# A nanobody against a Bacteroidales anti-sigma factor antagonist

The starting design is a 125-residue nanobody that lies against a largely helical face of an anti-sigma factor antagonist from Bacteroidales. Every structure and binding effect described here is computed, and none is measured.

Target sequence: MEKYEIHSVGSVLDSNTSGDEQAKIVALIEQGHSVALDLSGCSYVSSAGLRVMLYAFKLAKAKSRDVCLVGVSQEVKDVMHMTGFDKFFRFYQTLDELSQP

Starting nanobody: QVQLQESGGGLVQAGGSLRLSCTTSGFLSDNTIISWFRQAPGEEREFVGAIDVEGGSTDYADSVEGRFTISRDNAKNTFYLQMNSLKTEDTAVYYCARLDLGSSSSSIWEIYDVWGQGTQVTVSS

Folding the sequences together gives this model.
């Protein structure tokens, strides 16, 4: 069972916020953690935000860790599906689901 | 100015195999992902699979998992889509596309900034 450090993403993940978010997420991965990105409070993800998420996933995978996504809106999921990005991530509706096998 | 060109499409019978090539020109950084998409007439473009240039890790759509394999040649200028156990529903125009994680973009639907022109695959019953 994967144990995740929870990181809550703010209301917007775009080019203005993505640098700070990337630094926080990368720090968790560099400490050896898998990370659950809680997007339940996030209403908008730009291409810069998607790049941060995929970069974090790639870094985690290199360390045999994972990045998963929690509470992603259907609108964001639809755009991720168009780009194929949904295939990189596991999606959960709520944080409670992270403790299930 | 990266350019992509697909080749290797054609007519094949169901159960058969076909190998598509995506030839790149220009520099591809280690932050590059090369993805394959397909589009059947009257349908939306569908993700097929992707390869992360760094390390060669691959991912596939559920509909092709176990049948299609993406690889890269040693010269690092050509990516392959090996398609096995082909079905009539695999009939489509196949595209390769480039995403560079190190570049910036203002639009989520422009995240793949380079596309090939496509190659037709037709699977007959």
């Amino acid at each position: 069972m994967e144990k995740y450090e929870i990181h809550s993403v703010g209301s917007v993940l775009d080019s203005n916020t993505s640098g700070d978010e990337q630094a926080k997420i990368v720090a968790l991965i560099e400490q050896g953690h898998s990370v659950a990105l809680d997007l339940s409070g996030c209403s908008y993800v730009s291409s810069a935000g998607l790049r941060v998420m995929l970069y974090a996933f790639k870094l985690a995978k290199a360390k045999s860790r994972d990045v998963c996504l929690v509470g992603v809106s259907q609108e964001v999921k639809d755009v991720m599906h168009m780009t194929g990005f949904d295939k990189f991530f596991r999606f959960y509706q709520t944080l409670d689901e992270l403790s299930q096998p | 100015q990266v350019q992509l060109q697909e080749s290797g499409g054609g007519l094949v019978q169901a159960g058969g195999s076909l190998r598509l090539s995506c030839t790149t020109s220009g520099f591809l950084s280690d932050n590059t992902i090369i993805s394959w998409f397909r589009q059947a007439p009257g349908e939306e473009r569908e993700f097929v699979g992707a390869i992360d240039v760094e390390g060669g890790s691959t991912d596939y759509a559920d509909s092709v998992e176990g049948r299609f394999t993406i690889s890269r040649d040693n010269a690092k200028n050509t990516f392959y889509l090996q398609m096995n156990s082909l079905k009539t529903e695999d009939t489509a125009v196949y595209y390769c596309a480039r995403l560079d994680l190190g570049s910036s973009s203002s639009s989520i639907w422009e995240i793949y900034d380079v596309w090939g022109q496509g190659t037709q695959v037709t699977v007959s019953s």

Residues are numbered sequentially along each chain, not by an antibody scheme. The binder's CDR3 sets L99, L101, I108, I111 and Y112 against a mostly nonpolar target patch that includes L50, L54, V79, T83 and F85. In CDR2, D52 forms a salt bridge with target K58 and S57 hydrogen-bonds to target K61, while framework D62 pairs with target K87. Each variant is compared with its parent, the best design so far.

## L99W

What happens when leucine 99 in CDR3 grows into tryptophan? The variant ranks lower. L99 rests on target F85, and the larger ring may not fit there, though the variant cannot be placed reliably enough to tell.

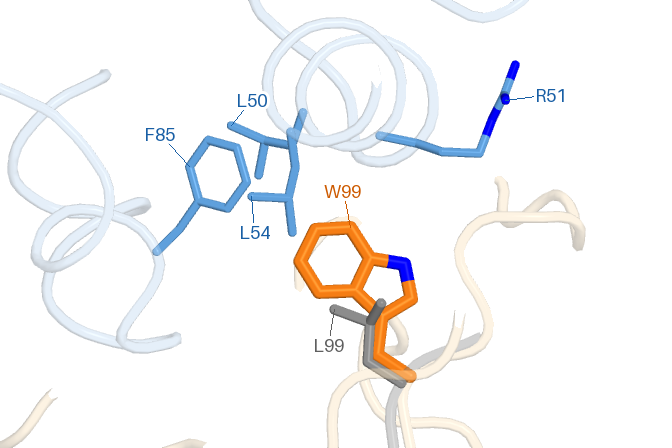
L99W near target L50, R51, L54 and F85, with the old side chain gray, the new one orange and target residues blue. In every panel, a dashed line is a polar contact in that particular model; the text counts only contacts that most of the models share.

## I33L and L101Y

How does a leucine in CDR1 fare alongside a tyrosine in CDR3? Predicted binding is about the same, so the parent stays. Position 33 loses its hold on target L54, while Y101 keeps the leucine's contact with L54 but leaves target R51. Together, these losses appear tolerable.

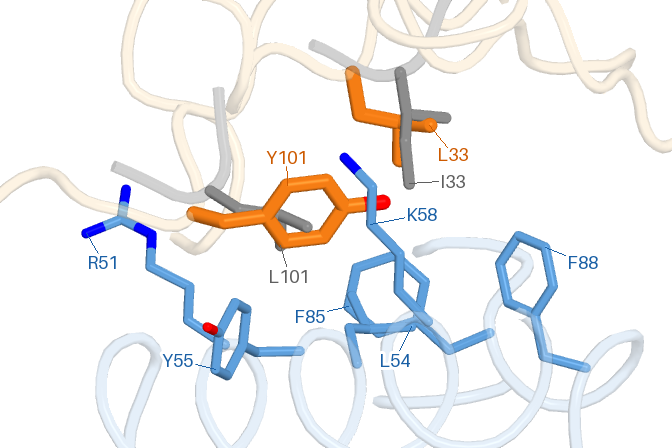
I33L and L101Y near target R51, L54, Y55 and K58.

## D100Q and L101Y

And if that tyrosine comes with glutamine next door instead? This variant is expected to be a weaker binder, and has no dependable pose. D100 only grazes target R51, but since Y101 was tolerated beside I33L, suspicion falls on D100Q or the pairing.

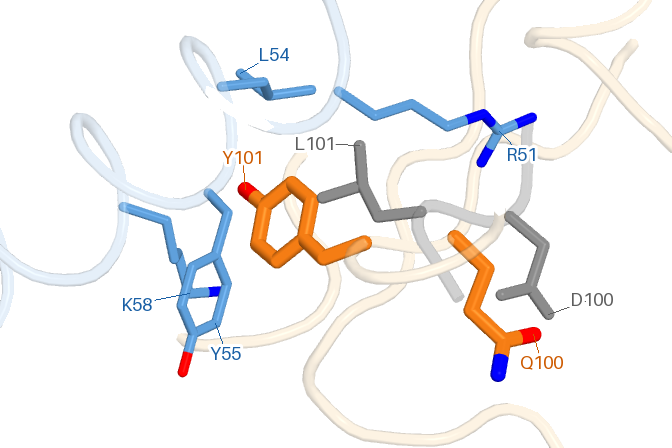
D100Q and L101Y beside target R51, L54, Y55 and K58.

## G55D

Does an aspartate in place of a CDR2 glycine matter? Predicted binding is stronger, and this becomes the parent. G55 made no lasting contact, whereas D55 forms a salt bridge with target K61, a plausible source of the gain. Elsewhere, binder W109 meets target M82 and binder F37 leaves target T83.

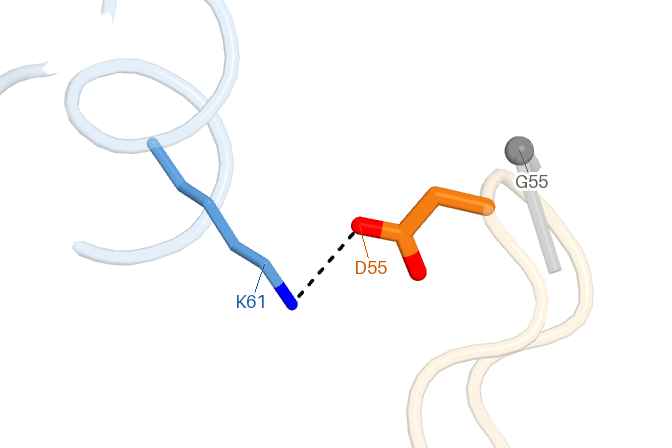
G55D beside target K61.

## I111V

What comes of trimming a carbon from I111 in CDR3? The ranking is essentially unchanged, and isoleucine stays. Valine still lies against target R51 and F85 but gives up S47, L50 and a backbone hydrogen bond to R51. New packing by binder F37 and L99 may compensate.

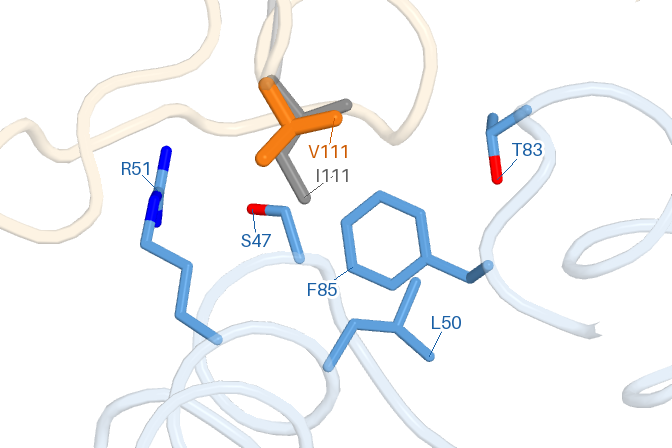
I111V among target S47, L50, R51 and F85.

## L101D

How does an aspartate do at 101, near the target's positive charges? Predicted binding is weaker, and the pose is uncertain. Leucine lies against target R51, L54 and K58, probably using the hydrocarbon stems of the charged residues, a surface ill suited to a carboxylate.

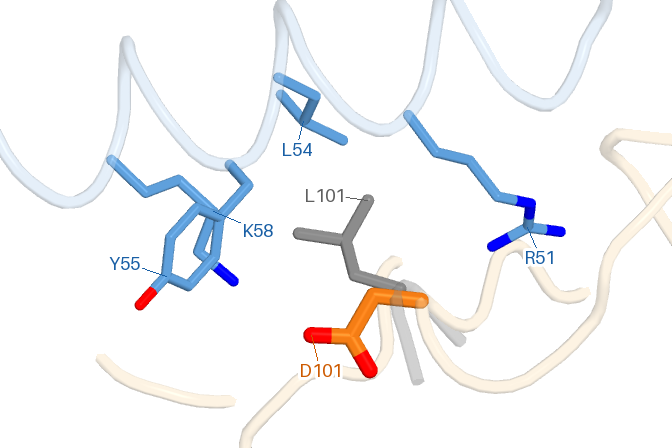
L101D near target R51, L54, Y55 and K58.

## Y112A

What if CDR3's Y112 is cut back to alanine? The variant ranks lower, with no trustworthy placement. Tyrosine both leans on target T83 and hydrogen-bonds to its backbone, and a methyl group probably replaces neither role.

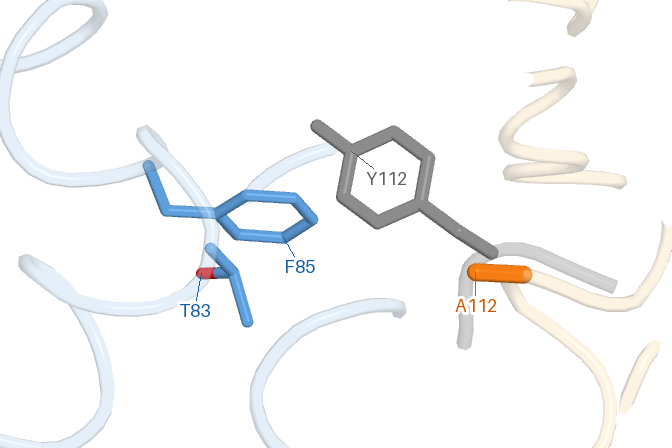
Y112A laid onto the parent's pose, near target T83 and F85.

## D52Q and S105Y

What follows from glutamine at 52 in CDR2 plus tyrosine at 105 in CDR3? Predicted binding is far weaker, and no reliable pose emerges. Glutamine cannot keep D52's salt bridge to target K58, and a bulky ring replaces a serine hydrogen-bonded to target S47 and R51. Either substitution, or both, could be responsible.

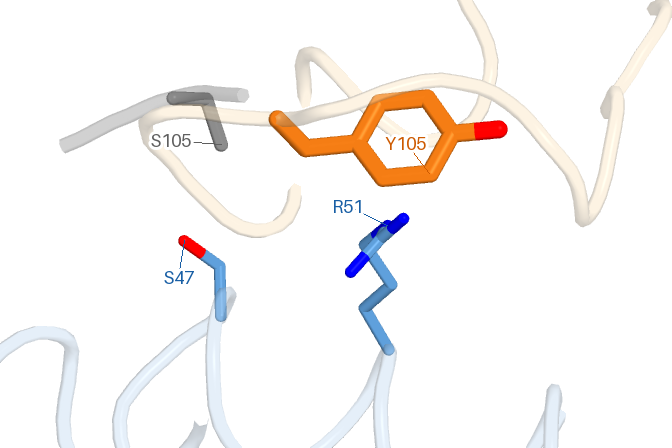
S105Y beside target S47 and R51.

## S105Q

What about glutamine at 105, on its own? It ranks about level with the parent and is not kept. The serine's hydrogen bonds give way to glancing contact with target S47 and A48, while binder F37 regains target T83. Those bonds seem dispensable.

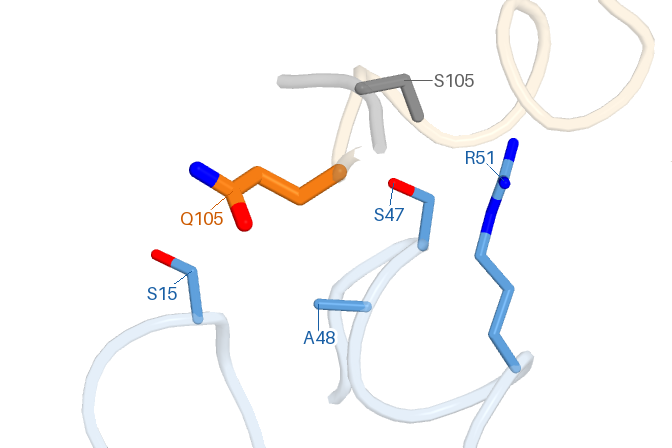
S105Q near target S15, S47, A48 and R51.

## L101G and S103N

How does CDR3 respond to glycine at 101 and asparagine at 103? The variant is expected to be a weaker binder, and its placement is unclear. Glycine removes the side chain that covered target R51, L54 and K58, and asparagine may disturb S103's hydrogen bonds to R51. The effects cannot be separated.

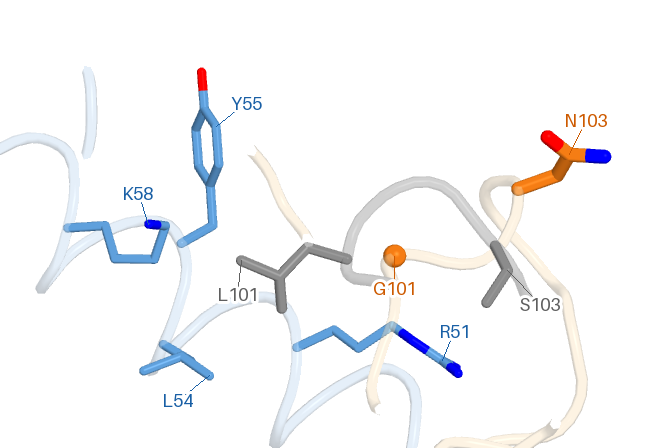
L101G and S103N laid onto the parent's pose, near target R51, L54, Y55 and K58.

## D100N and S103G

What if the same loop takes asparagine at 100 and glycine at 103? Predicted binding hardly moves, and the parent stays. Both new residues hydrogen-bond to target R51 through their backbones, and framework packing on target T83 increases. This may offset the loss of the S103 side-chain bond and L101 contact to R51.

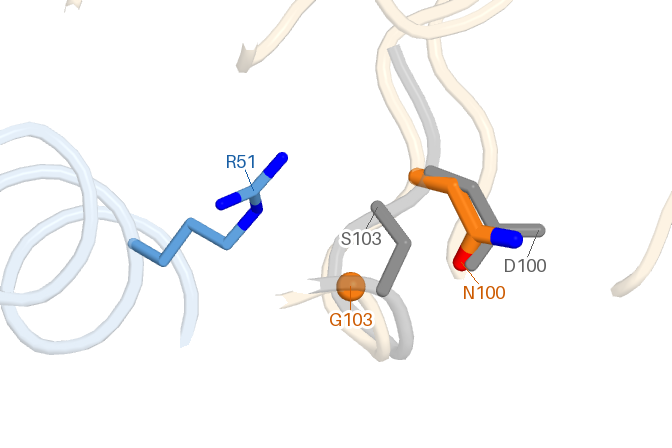
D100N and S103G around target R51.

## L101W

Where does a tryptophan at 101 rank? It ranks lower. The ring keeps leucine's partners and adds target Y55, while binder I111 loses its backbone hydrogen bond to target R51. The bulk may shift the loop, so a wider footprint need not mean a better fit.

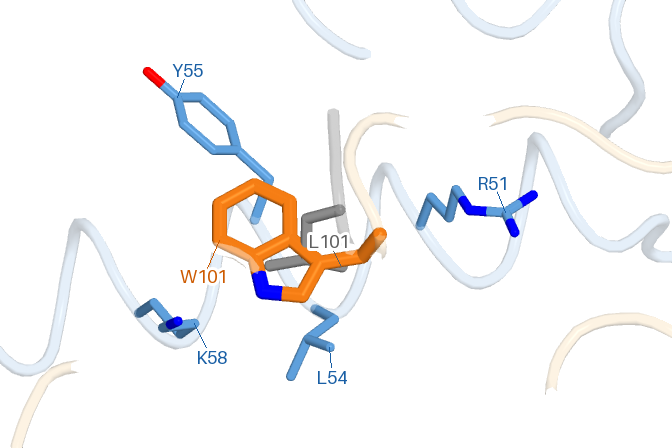
L101W against target R51, L54, Y55 and K58.

## S104D and S105D

What do adjacent CDR3 aspartates do near target R51? Predicted binding is much the same, and neither is carried forward. No salt bridge forms: D104 loses the serine's faint contact with R51, and D105 trades hydrogen bonds for a brush with target A48 and R51.

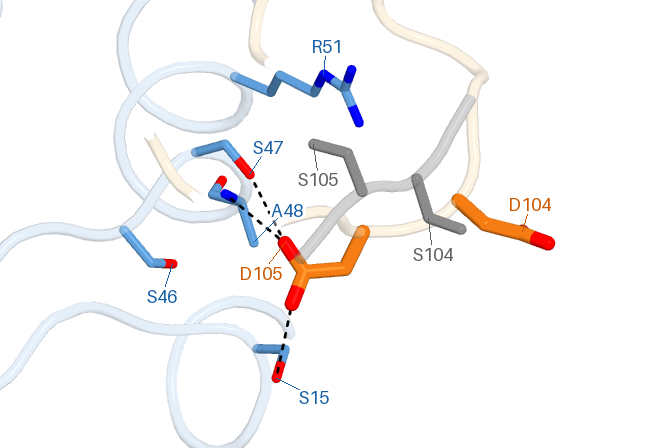
S104D and S105D near target S46, S47, A48 and R51.

## N31L and D59T

How do leucine at 31 in CDR1 and threonine at 59 in CDR2 fare? The variant is expected to be a stronger binder and becomes the parent. L31 reaches target Y55, where asparagine had no stable partner. T59 keeps the aspartate's contact with target K87, hydrogen-bonds to its backbone and also touches F88. Binder D52 gains a salt bridge to target K61 as well. This variant alone cannot divide the credit.

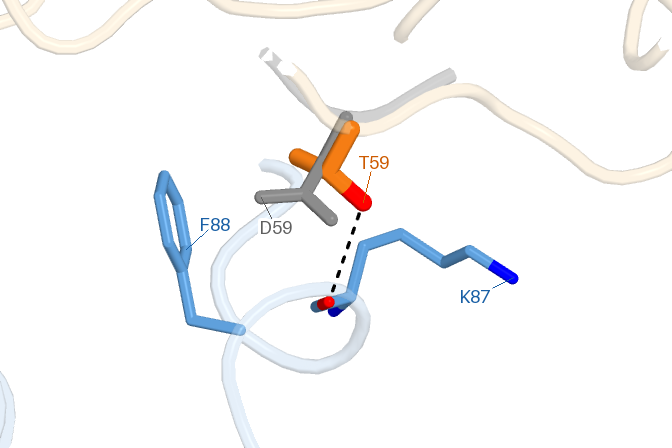
D59T beside target K87 and F88.

## S103G

What does glycine at 103 do alone, in this new parent? It ranks higher and is carried forward. Serine and glycine make the same backbone hydrogen bond to target R51, so the contacts do not explain the gain. Its earlier neutral showing came with D100N and another parent, which suggests that context matters.

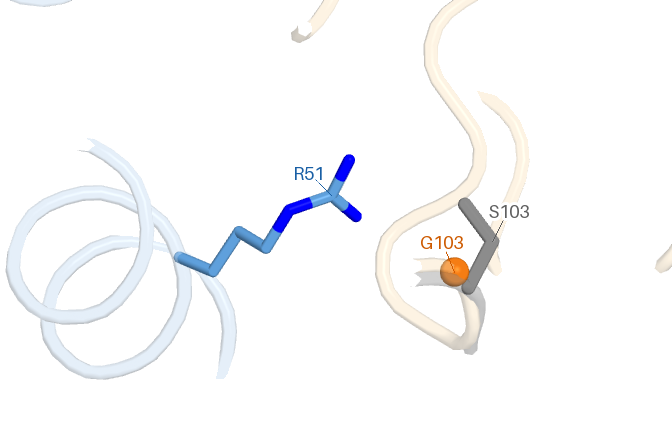
S103G beside target R51.

## L99R

What happens with arginine at 99 in CDR3? Predicted binding is far weaker, with no settled pose. A charge replaces the leucine against target F85, close to positive R51. Taken with L99W, this suggests a site that favors a nonpolar side chain of moderate size.

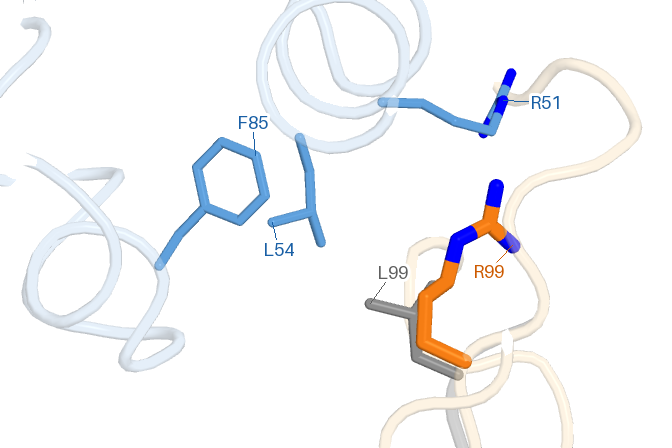
L99R near target R51, L54 and F85.

## T59D

And if position 59 returns to aspartate? The variant ranks far lower, so threonine stays. D59 still touches target K87 but loses the backbone hydrogen bond and the packing on F88. Binder F47 also leaves K87, and binder D52 loses its bridge to target K61. This reversal isolates T59 as important here, probably because it offers both a hydroxyl and a methyl group.

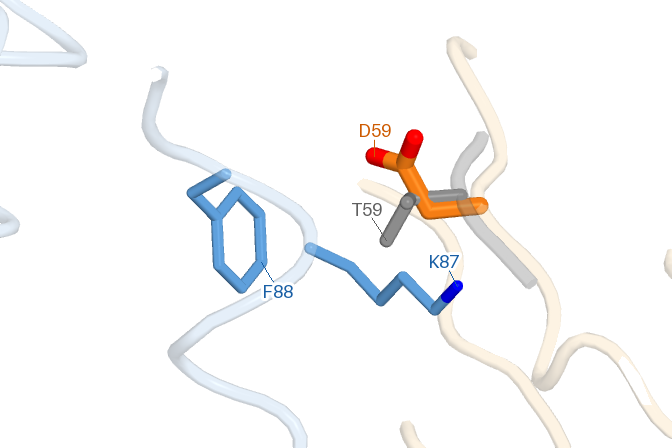
T59D beside target K87 and F88.

## The final design

The best design carries N31L, G55D, D59T and S103G. It ranks far higher than the start, and its predicted interface is moderately confident.

Final nanobody: QVQLQESGGGLVQAGGSLRLSCTTSGFLSDLTIISWFRQAPGEEREFVGAIDVEDGSTTYADSVEGRFTISRDNAKNTFYLQMNSLKTEDTAVYYCARLDLGGSSSSIWEIYDVWGQGTQVTVSS

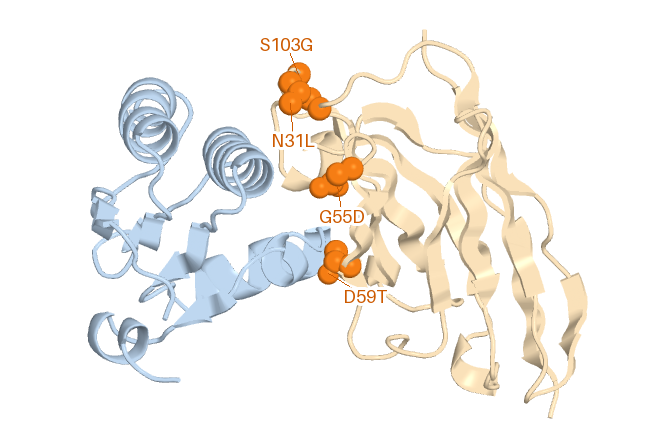
The final complex, with the target pale blue, the binder pale orange and side chains that differ from the start as orange spheres.

## What this target wants from a binder

The predictions favor medium-sized nonpolar side chains in CDR3, with L99 on target F85 and L101 across target R51, L54 and K58, plus a tyrosine at 112 to engage target T83. In CDR2 they favor aspartate at 55, and probably 52, facing the target's K61 and K58, and threonine at 59 against target K87 and F88. Glycine suits 103 in the final setting. Leucine at 31 may help by covering target Y55, though it is never tested alone.

Positions 104, 105 and 111 tolerate some change without gain. The predictions argue against tryptophan at 99 or 101, arginine at 99, aspartate at 101 or 59, alanine at 112, and D52Q combined with S105Y. Although this target face is rich in positive charge, an added acid is favored only where it forms a modelled salt bridge.